# Reshaping a minibinder on a cold shock domain

The surface this binder covers is a stretch of β-sheet on a cold shock domain-containing protein. Phenylalanines lie exposed across its strands, with charged side chains around the rim. The binder, a helical protein of 78 residues, lays its first two helices over this patch.

Target sequence: MKGTVKFFNEMKGFGFIAAEDGKEYFVHQSDLEEGLRLSEDDTVVFDVEEGDRGPKATNVKKDDSAE

Starting binder: SNEEEEDEELLEEIIDELQRLINILNEARGENRKLISSIVSEFFKKVSSAPPEDYKELKKELRERVFYLRARVKKENQ

A model of the two together, with the target as the first chain:
């Protein structure tokens, strides 16, 4: 799934993504690809995982259309 | 320090409430969705900038807001 980072705080390790399906997804820094740093307006790809507190973004990577 | 461990537990609880806010936003529509979207952004910024001594009050405020917004969305979706 693709989306745009709406907010991310590196020090406290949380944020959320506005996704292409019209929904927002919570993201924790432990669910980012190793070494990835997010900023507002970054385009990302991610999986949706069902958690105890509802769906969340996992396996988050920067959307790089050049492979 | 022991104080840092307590602060991290409070922060984790606050972050859990933020996740609940996101889920409420996803259930909201129309004018409620616009309102809740701005509230979500406001709280994410507030939690981001809050010093640890504010965490207890911030957790209380956030839990009350989650409860209120949950009820508002449930009523609107009927």
């Amino acid at each position: 799934m693709k989306g745009t980072v709406k907010f991310f705080n590196e020090m406290k390790g949380f944020g959320f993504i506005a996704a292409e399906d019209g929904k927002e997804y919570f993201v924790h820094q432990s669910d980012l690809e190793e070494g990835l740093r997010l900023s507002e307006d970054d385009t990302v790809v991610f999986d949706v995982e069902e958690g105890d507190r509802g769906p969340k973004a996992t396996n988050v990577k920067k959307d790089d259309s050049a492979e | 320090s022991n104080e840092e461990e307590e602060d991290e537990e409070l922060l984790e609880e606050i972050i859990d409430e933020l996740q609940r806010l996101i889920n409420i936003l996803n259930e909201a529509r129309g004018e409620n969705r616009k309102l809740i979207s701005s509230i979500v952004s406001e709280f994410f910024k507030k939690v981001s900038s809050a010093p640890p001594e504010d965490y207890k009050e911030l957790k209380k405020e956030l839990r009350e807001r989650v409860f209120y917004l949950r009820a508002r969305v449930k009523k609107e979706n009927q």

Nothing here was measured: all structures and outcomes come from a prediction model. Each trial mutates the best design so far, called the reference, and is compared with it. Residues belong to the binder unless marked as the target's.

## 1. F44->V + S48->F

What does F44->V + S48->F do to complex formation?

Prediction: Complex formation is disfavoured.

In helix 2, F44 nestles among target F7, F14, G15, F16 and F26, while valine reaches only F7 and F16. F48 spreads over target F7, F8, N9, K12 and F14 but gives up serine's hydrogen bonds to N9 and K12. Either mutation could be responsible.

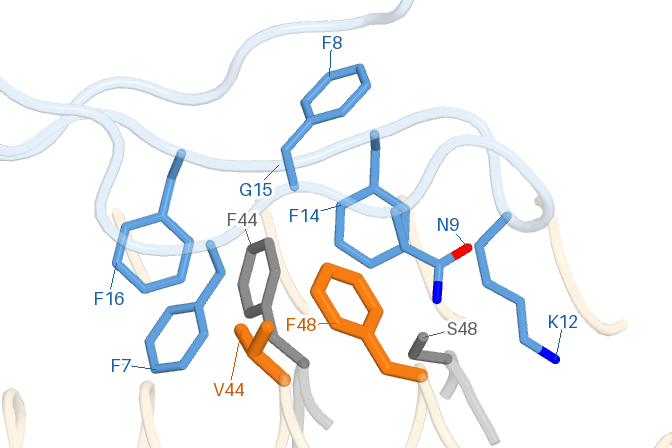
F44->V and S48->F near target F7, N9, F14 and F16, with old side chains gray, new ones orange and target residues blue. These views use one predicted model apiece and draw its polar contacts as dashes; the description keeps to bonds found in a majority of the models.

## 2. I15->S + I22->L

Does I15->S + I22->L make the binder less sticky?

Prediction: No, it is about equally sticky.

Both sit in helix 1. Serine still touches target F14 and F26, while L22 keeps target F16 and trades E24 and Y25 for F26. The backbone hydrogen bonds from V47 and S48 to target K12 disappear without evident cost.

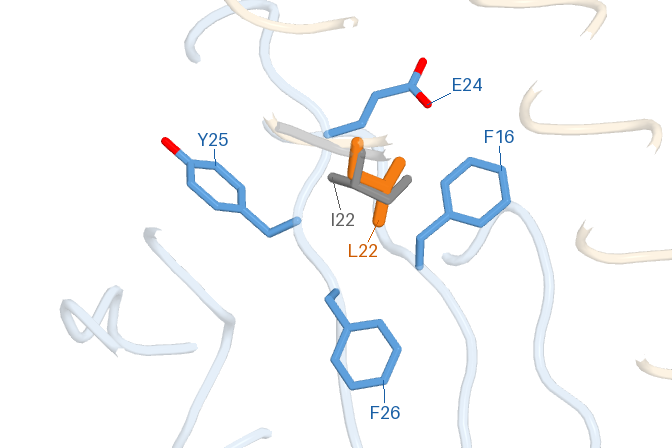
I22->L beside target F16, E24, Y25 and F26.

## 3. F44->M

Does F44->M improve binding?

Prediction: No, it is a regression.

Methionine holds on to target F7, F14 and F16 but loses G15 and F26. A flexible chain probably fills this aromatic surface less well than a broad, rigid ring.

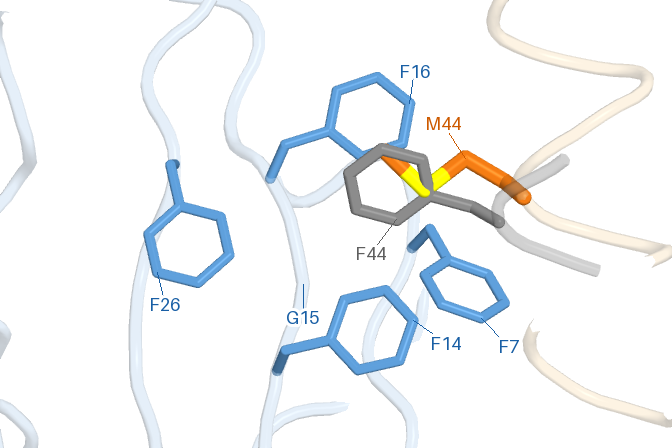
F44->M among target F7, F14, G15, F16 and F26.

## 4. N23->D

If we introduce N23->D, does binding go down?

Prediction: No, it holds steady.

In helix 1, N23 hydrogen-bonds to the backbone of target R53. Aspartate lacks the donor group and rests against target G54 instead. Q19 gains a hydrogen bond to the G54 backbone, which may compensate.

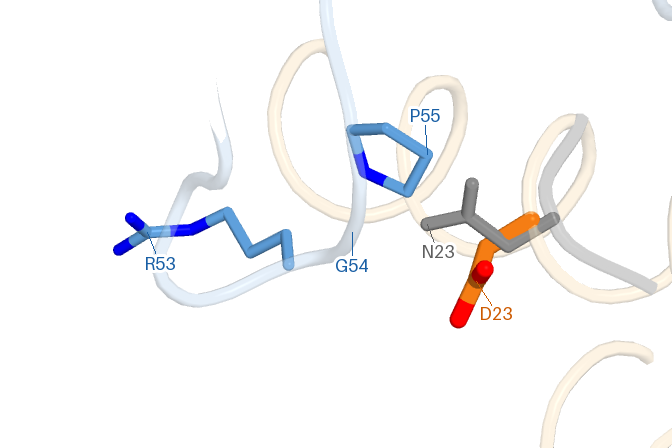
N23->D next to target R53, G54 and P55.

## 5. L11->R

How does L11->R affect complex formation?

Prediction: Complex formation is strongly disfavoured.

L11, in helix 1, leans against target K12, whereas arginine finds no lasting partner. V47 and S48 also lose their backbone bonds to K12, though trial 2 tolerated that. The likelier problem is replacing a hydrophobic contact with a positive charge beside a lysine.

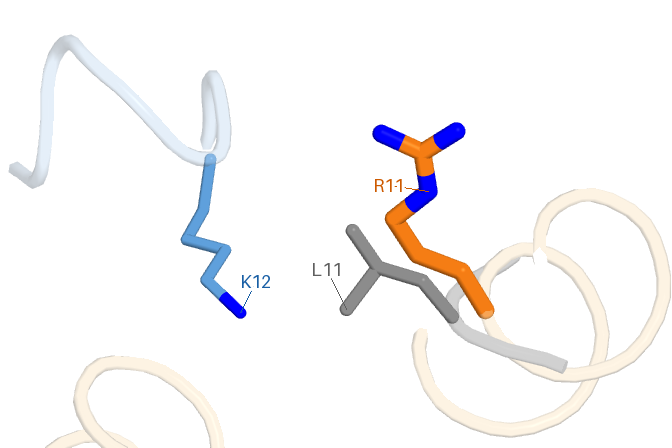
L11->R near target K12.

## 6. I22->L

With I22->L alone, is the binder less sticky?

Prediction: No, there is little difference.

As in trial 2, leucine stays on target F16 and exchanges E24 and Y25 for F26. The site appears to accept either hydrophobic shape.

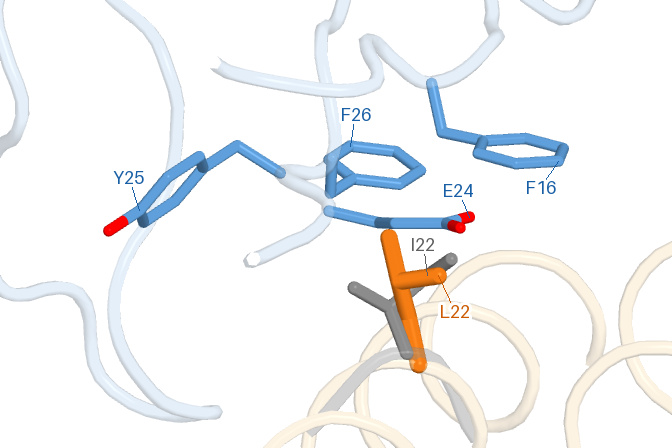
I22->L with target F16, E24, Y25 and F26.

## 7. R20->Y + L25->Y

Is R20->Y + L25->Y an improvement?

Prediction: No, binding is neither better nor worse.

Tyrosine at 20 lies against target R53 and removes a positive charge from its vicinity. Tyrosine at 25 touches target E24, as leucine did. Relieving repulsion sounds helpful, but these helix 1 mutations bring no net gain.

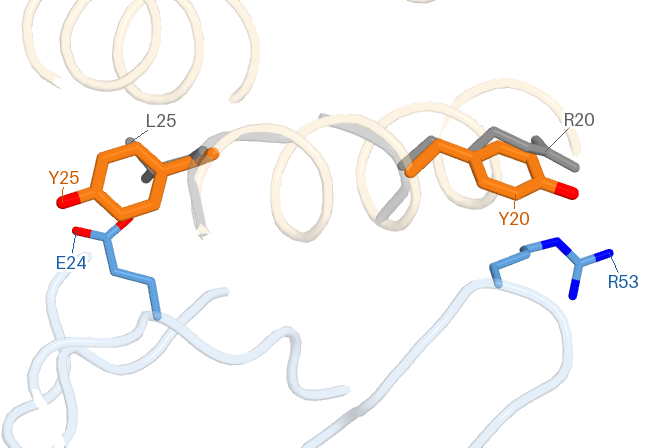
R20->Y and L25->Y near target R53 and E24.

## 8. I15->L + S37->L

Does binding drop with I15->L + S37->L?

Prediction: No, it goes up.

L15 keeps target F14 but lets go of F26, and position 37 in helix 2 has no consistent contact before or after. The gains appear elsewhere: Q19 bonds to the backbone of target G54, N23 meets target P55, and R33 forms a salt bridge with target E24. The helices may settle differently, though neither mutation can be singled out. This becomes the reference.

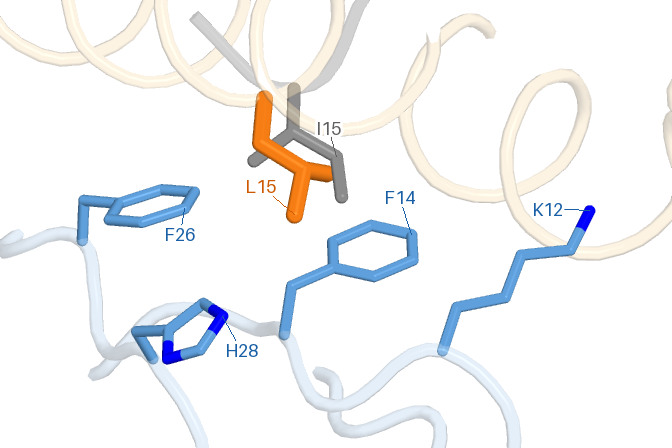
I15->L near target K12, F14, F26 and H28.

## 9. L15->V + N26->E

What happens to complex formation with L15->V + N26->E?

Prediction: It is strongly disfavoured.

Valine touches target F14 and F26. Further along helix 1, glutamate keeps target K23 but loses asparagine's contact and hydrogen bond with target E24. Q19, R20 and N23 also lose contacts along target R53 to P55. Since position 15 tolerated serine in trial 2, an acid beside E24 is the likelier culprit, though it is not tested alone.

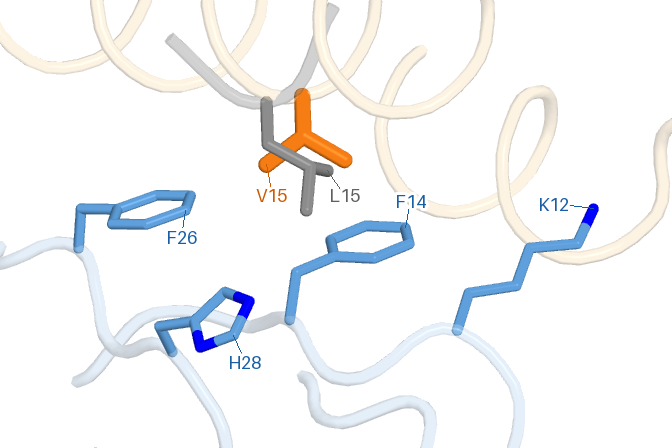
L15->V near target K12, F14, F26 and H28.

## 10. F44->Y + S49->W

Does F44->Y + S49->W reduce stickiness?

Prediction: Yes, the binder is less sticky.

Tyrosine retains only target F7 and F14, and R33 loses its salt bridge to target E24. Tryptophan, like the serine before it, just grazes target K12. The added hydroxyl may fit poorly among the target's rings, but W49 could contribute too.

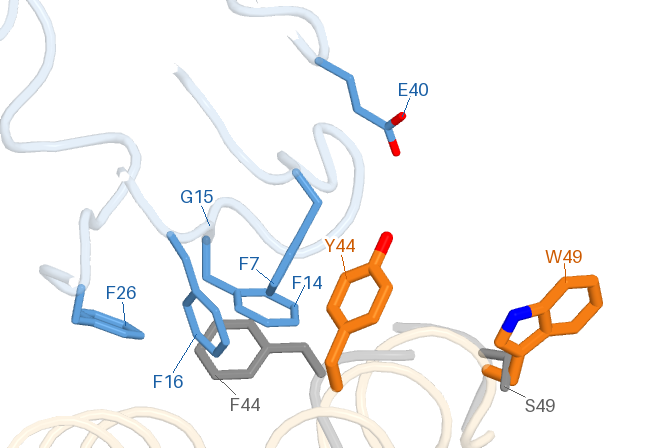
F44->Y and S49->W with target F7, F14, F16, F26 and E40.

## 11. R70->E

Does R70->E give better binding?

Prediction: No, binding is much the same.

Position 70 lies in helix 3, where neither side chain engages the target, so the charge reversal is probably too remote to matter.

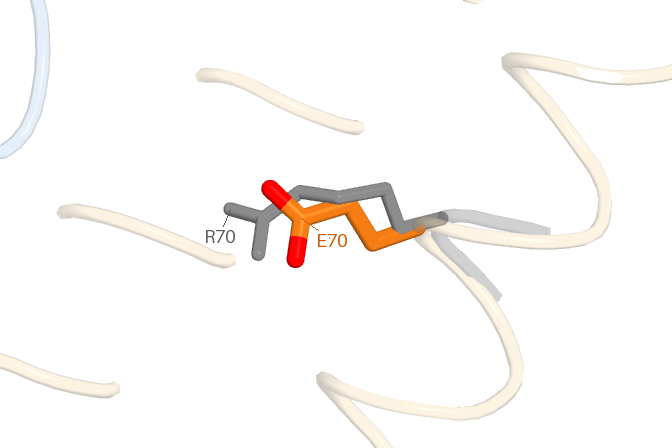
R70->E, with no target residue close enough to draw.

## 12. V47->I

If we introduce V47->I, does binding fall?

Prediction: Yes, it drops.

Both side chains touch target F14 from helix 2, and the backbone bond to target K12 survives. However, F44 loses target F26, which L15 and I22 now touch, and S48 slips off target N9. The extra carbon may nudge helix 2 out of position.

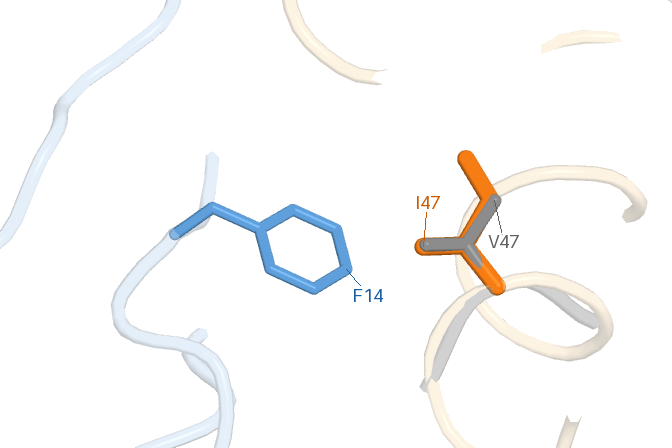
V47->I beside target F14.

## 13. D16->S

How does complex formation respond to D16->S?

Prediction: It is essentially unaffected.

D16, in helix 1, forms a salt bridge with target R53. Serine stays in contact and makes a hydrogen bond instead, suggesting that a neutral polar partner is enough.

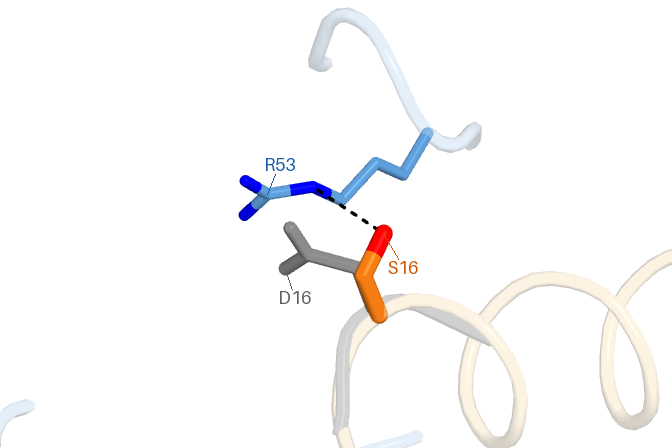
D16->S next to target R53.

## 14. K45->P

Is the K45->P variant less sticky?

Prediction: No, it is stickier.

Lysine only brushes target F7 in the reference, while proline sits against the ring. N23 gains a hydrogen bond to the backbone of target P55, and R33 loses one to target G22. Proline usually strains a helix, but here its compact ring may suit the aromatic face. This is the new reference.

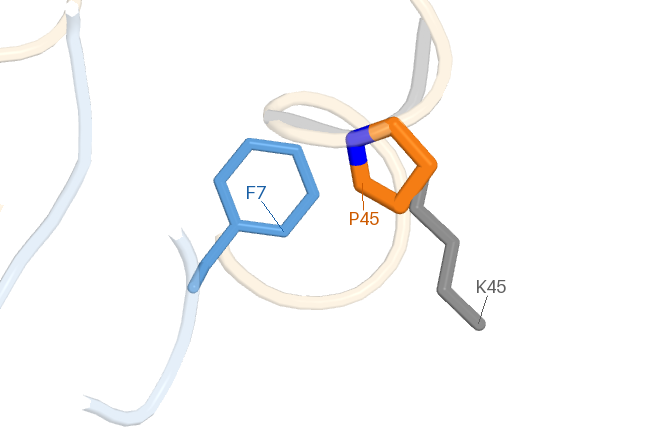
K45->P beside target F7.

## 15. N23->G + S48->A

Does N23->G + S48->A improve binding?

Prediction: Yes, it is an improvement.

Glycine gives up the hydrogen bonds to the backbone of target R53 and P55. In exchange, R20 bonds backbone to backbone with target R53, and Q19 rests against target G54, perhaps because the loop has more room. Alanine loses the hydrogen bond to target N9 but still touches it and F7, keeps the backbone bond to K12 and adds F14. The mutations share the credit and both enter the reference.

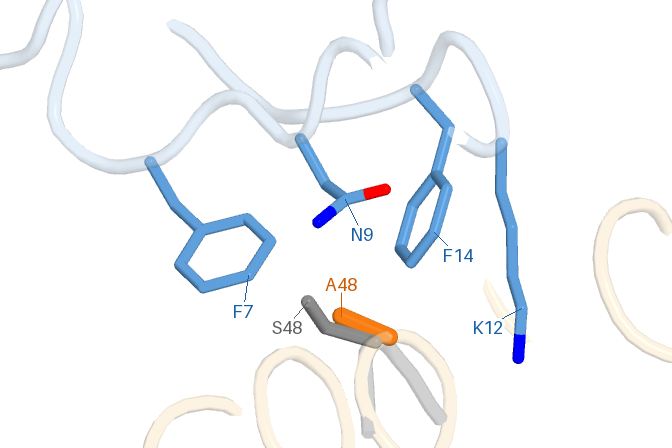
S48->A among target F7, N9, K12 and F14.

## 16. P45->K

Does binding go down with P45->K?

Prediction: No, it holds steady.

The restored lysine now lies against target F7 as proline does, although V40 loses target F16. Proline's earlier advantage seems to depend on its surroundings, which now include G23 and A48. The reference keeps P45.

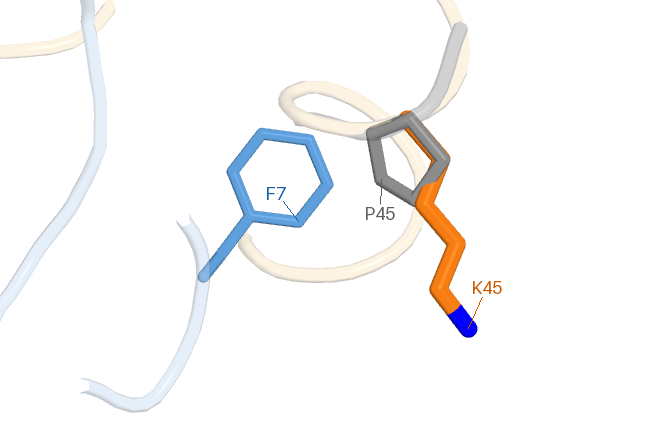
P45->K beside target F7.

## What this target wants

The best design comes from trial 15 and carries I15->L + N23->G + S37->L + K45->P + S48->A. It is predicted to bind far better than the starting design, with a confidently modelled interface.

Final binder: SNEEEEDEELLEEILDELQRLIGILNEARGENRKLILSIVSEFFPKVASAPPEDYKELKKELRERVFYLRARVKKENQ

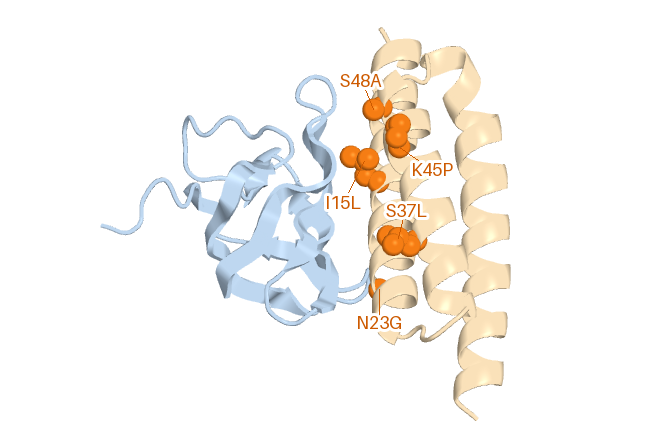
The final complex, with the target pale blue, the binder pale orange and side chains that differ from the start as orange spheres.

The predictions favor a hydrophobic centre over target F7, F14, F16 and F26, built around phenylalanine at 44. Every design that replaces it fares worse. L15, L18, V40 and isoleucine or leucine at 22 complete the cover. The rest of helix 2's contact face suits compact side chains: valine at 47, alanine at 48, and proline at 45, where lysine eventually serves about as well.

At the rim, they favor leucine at 11 beside target K12, and N26 and R33 facing target E24. Along target R53 to P55, the best arrangement combines aspartate or serine at 16, Q19 and close backbone contact, with G23 leaving room.

The mutations to avoid are arginine at 11, isoleucine at 47 and, with less certainty because each came with a second mutation, glutamate at 26 and phenylalanine at 48.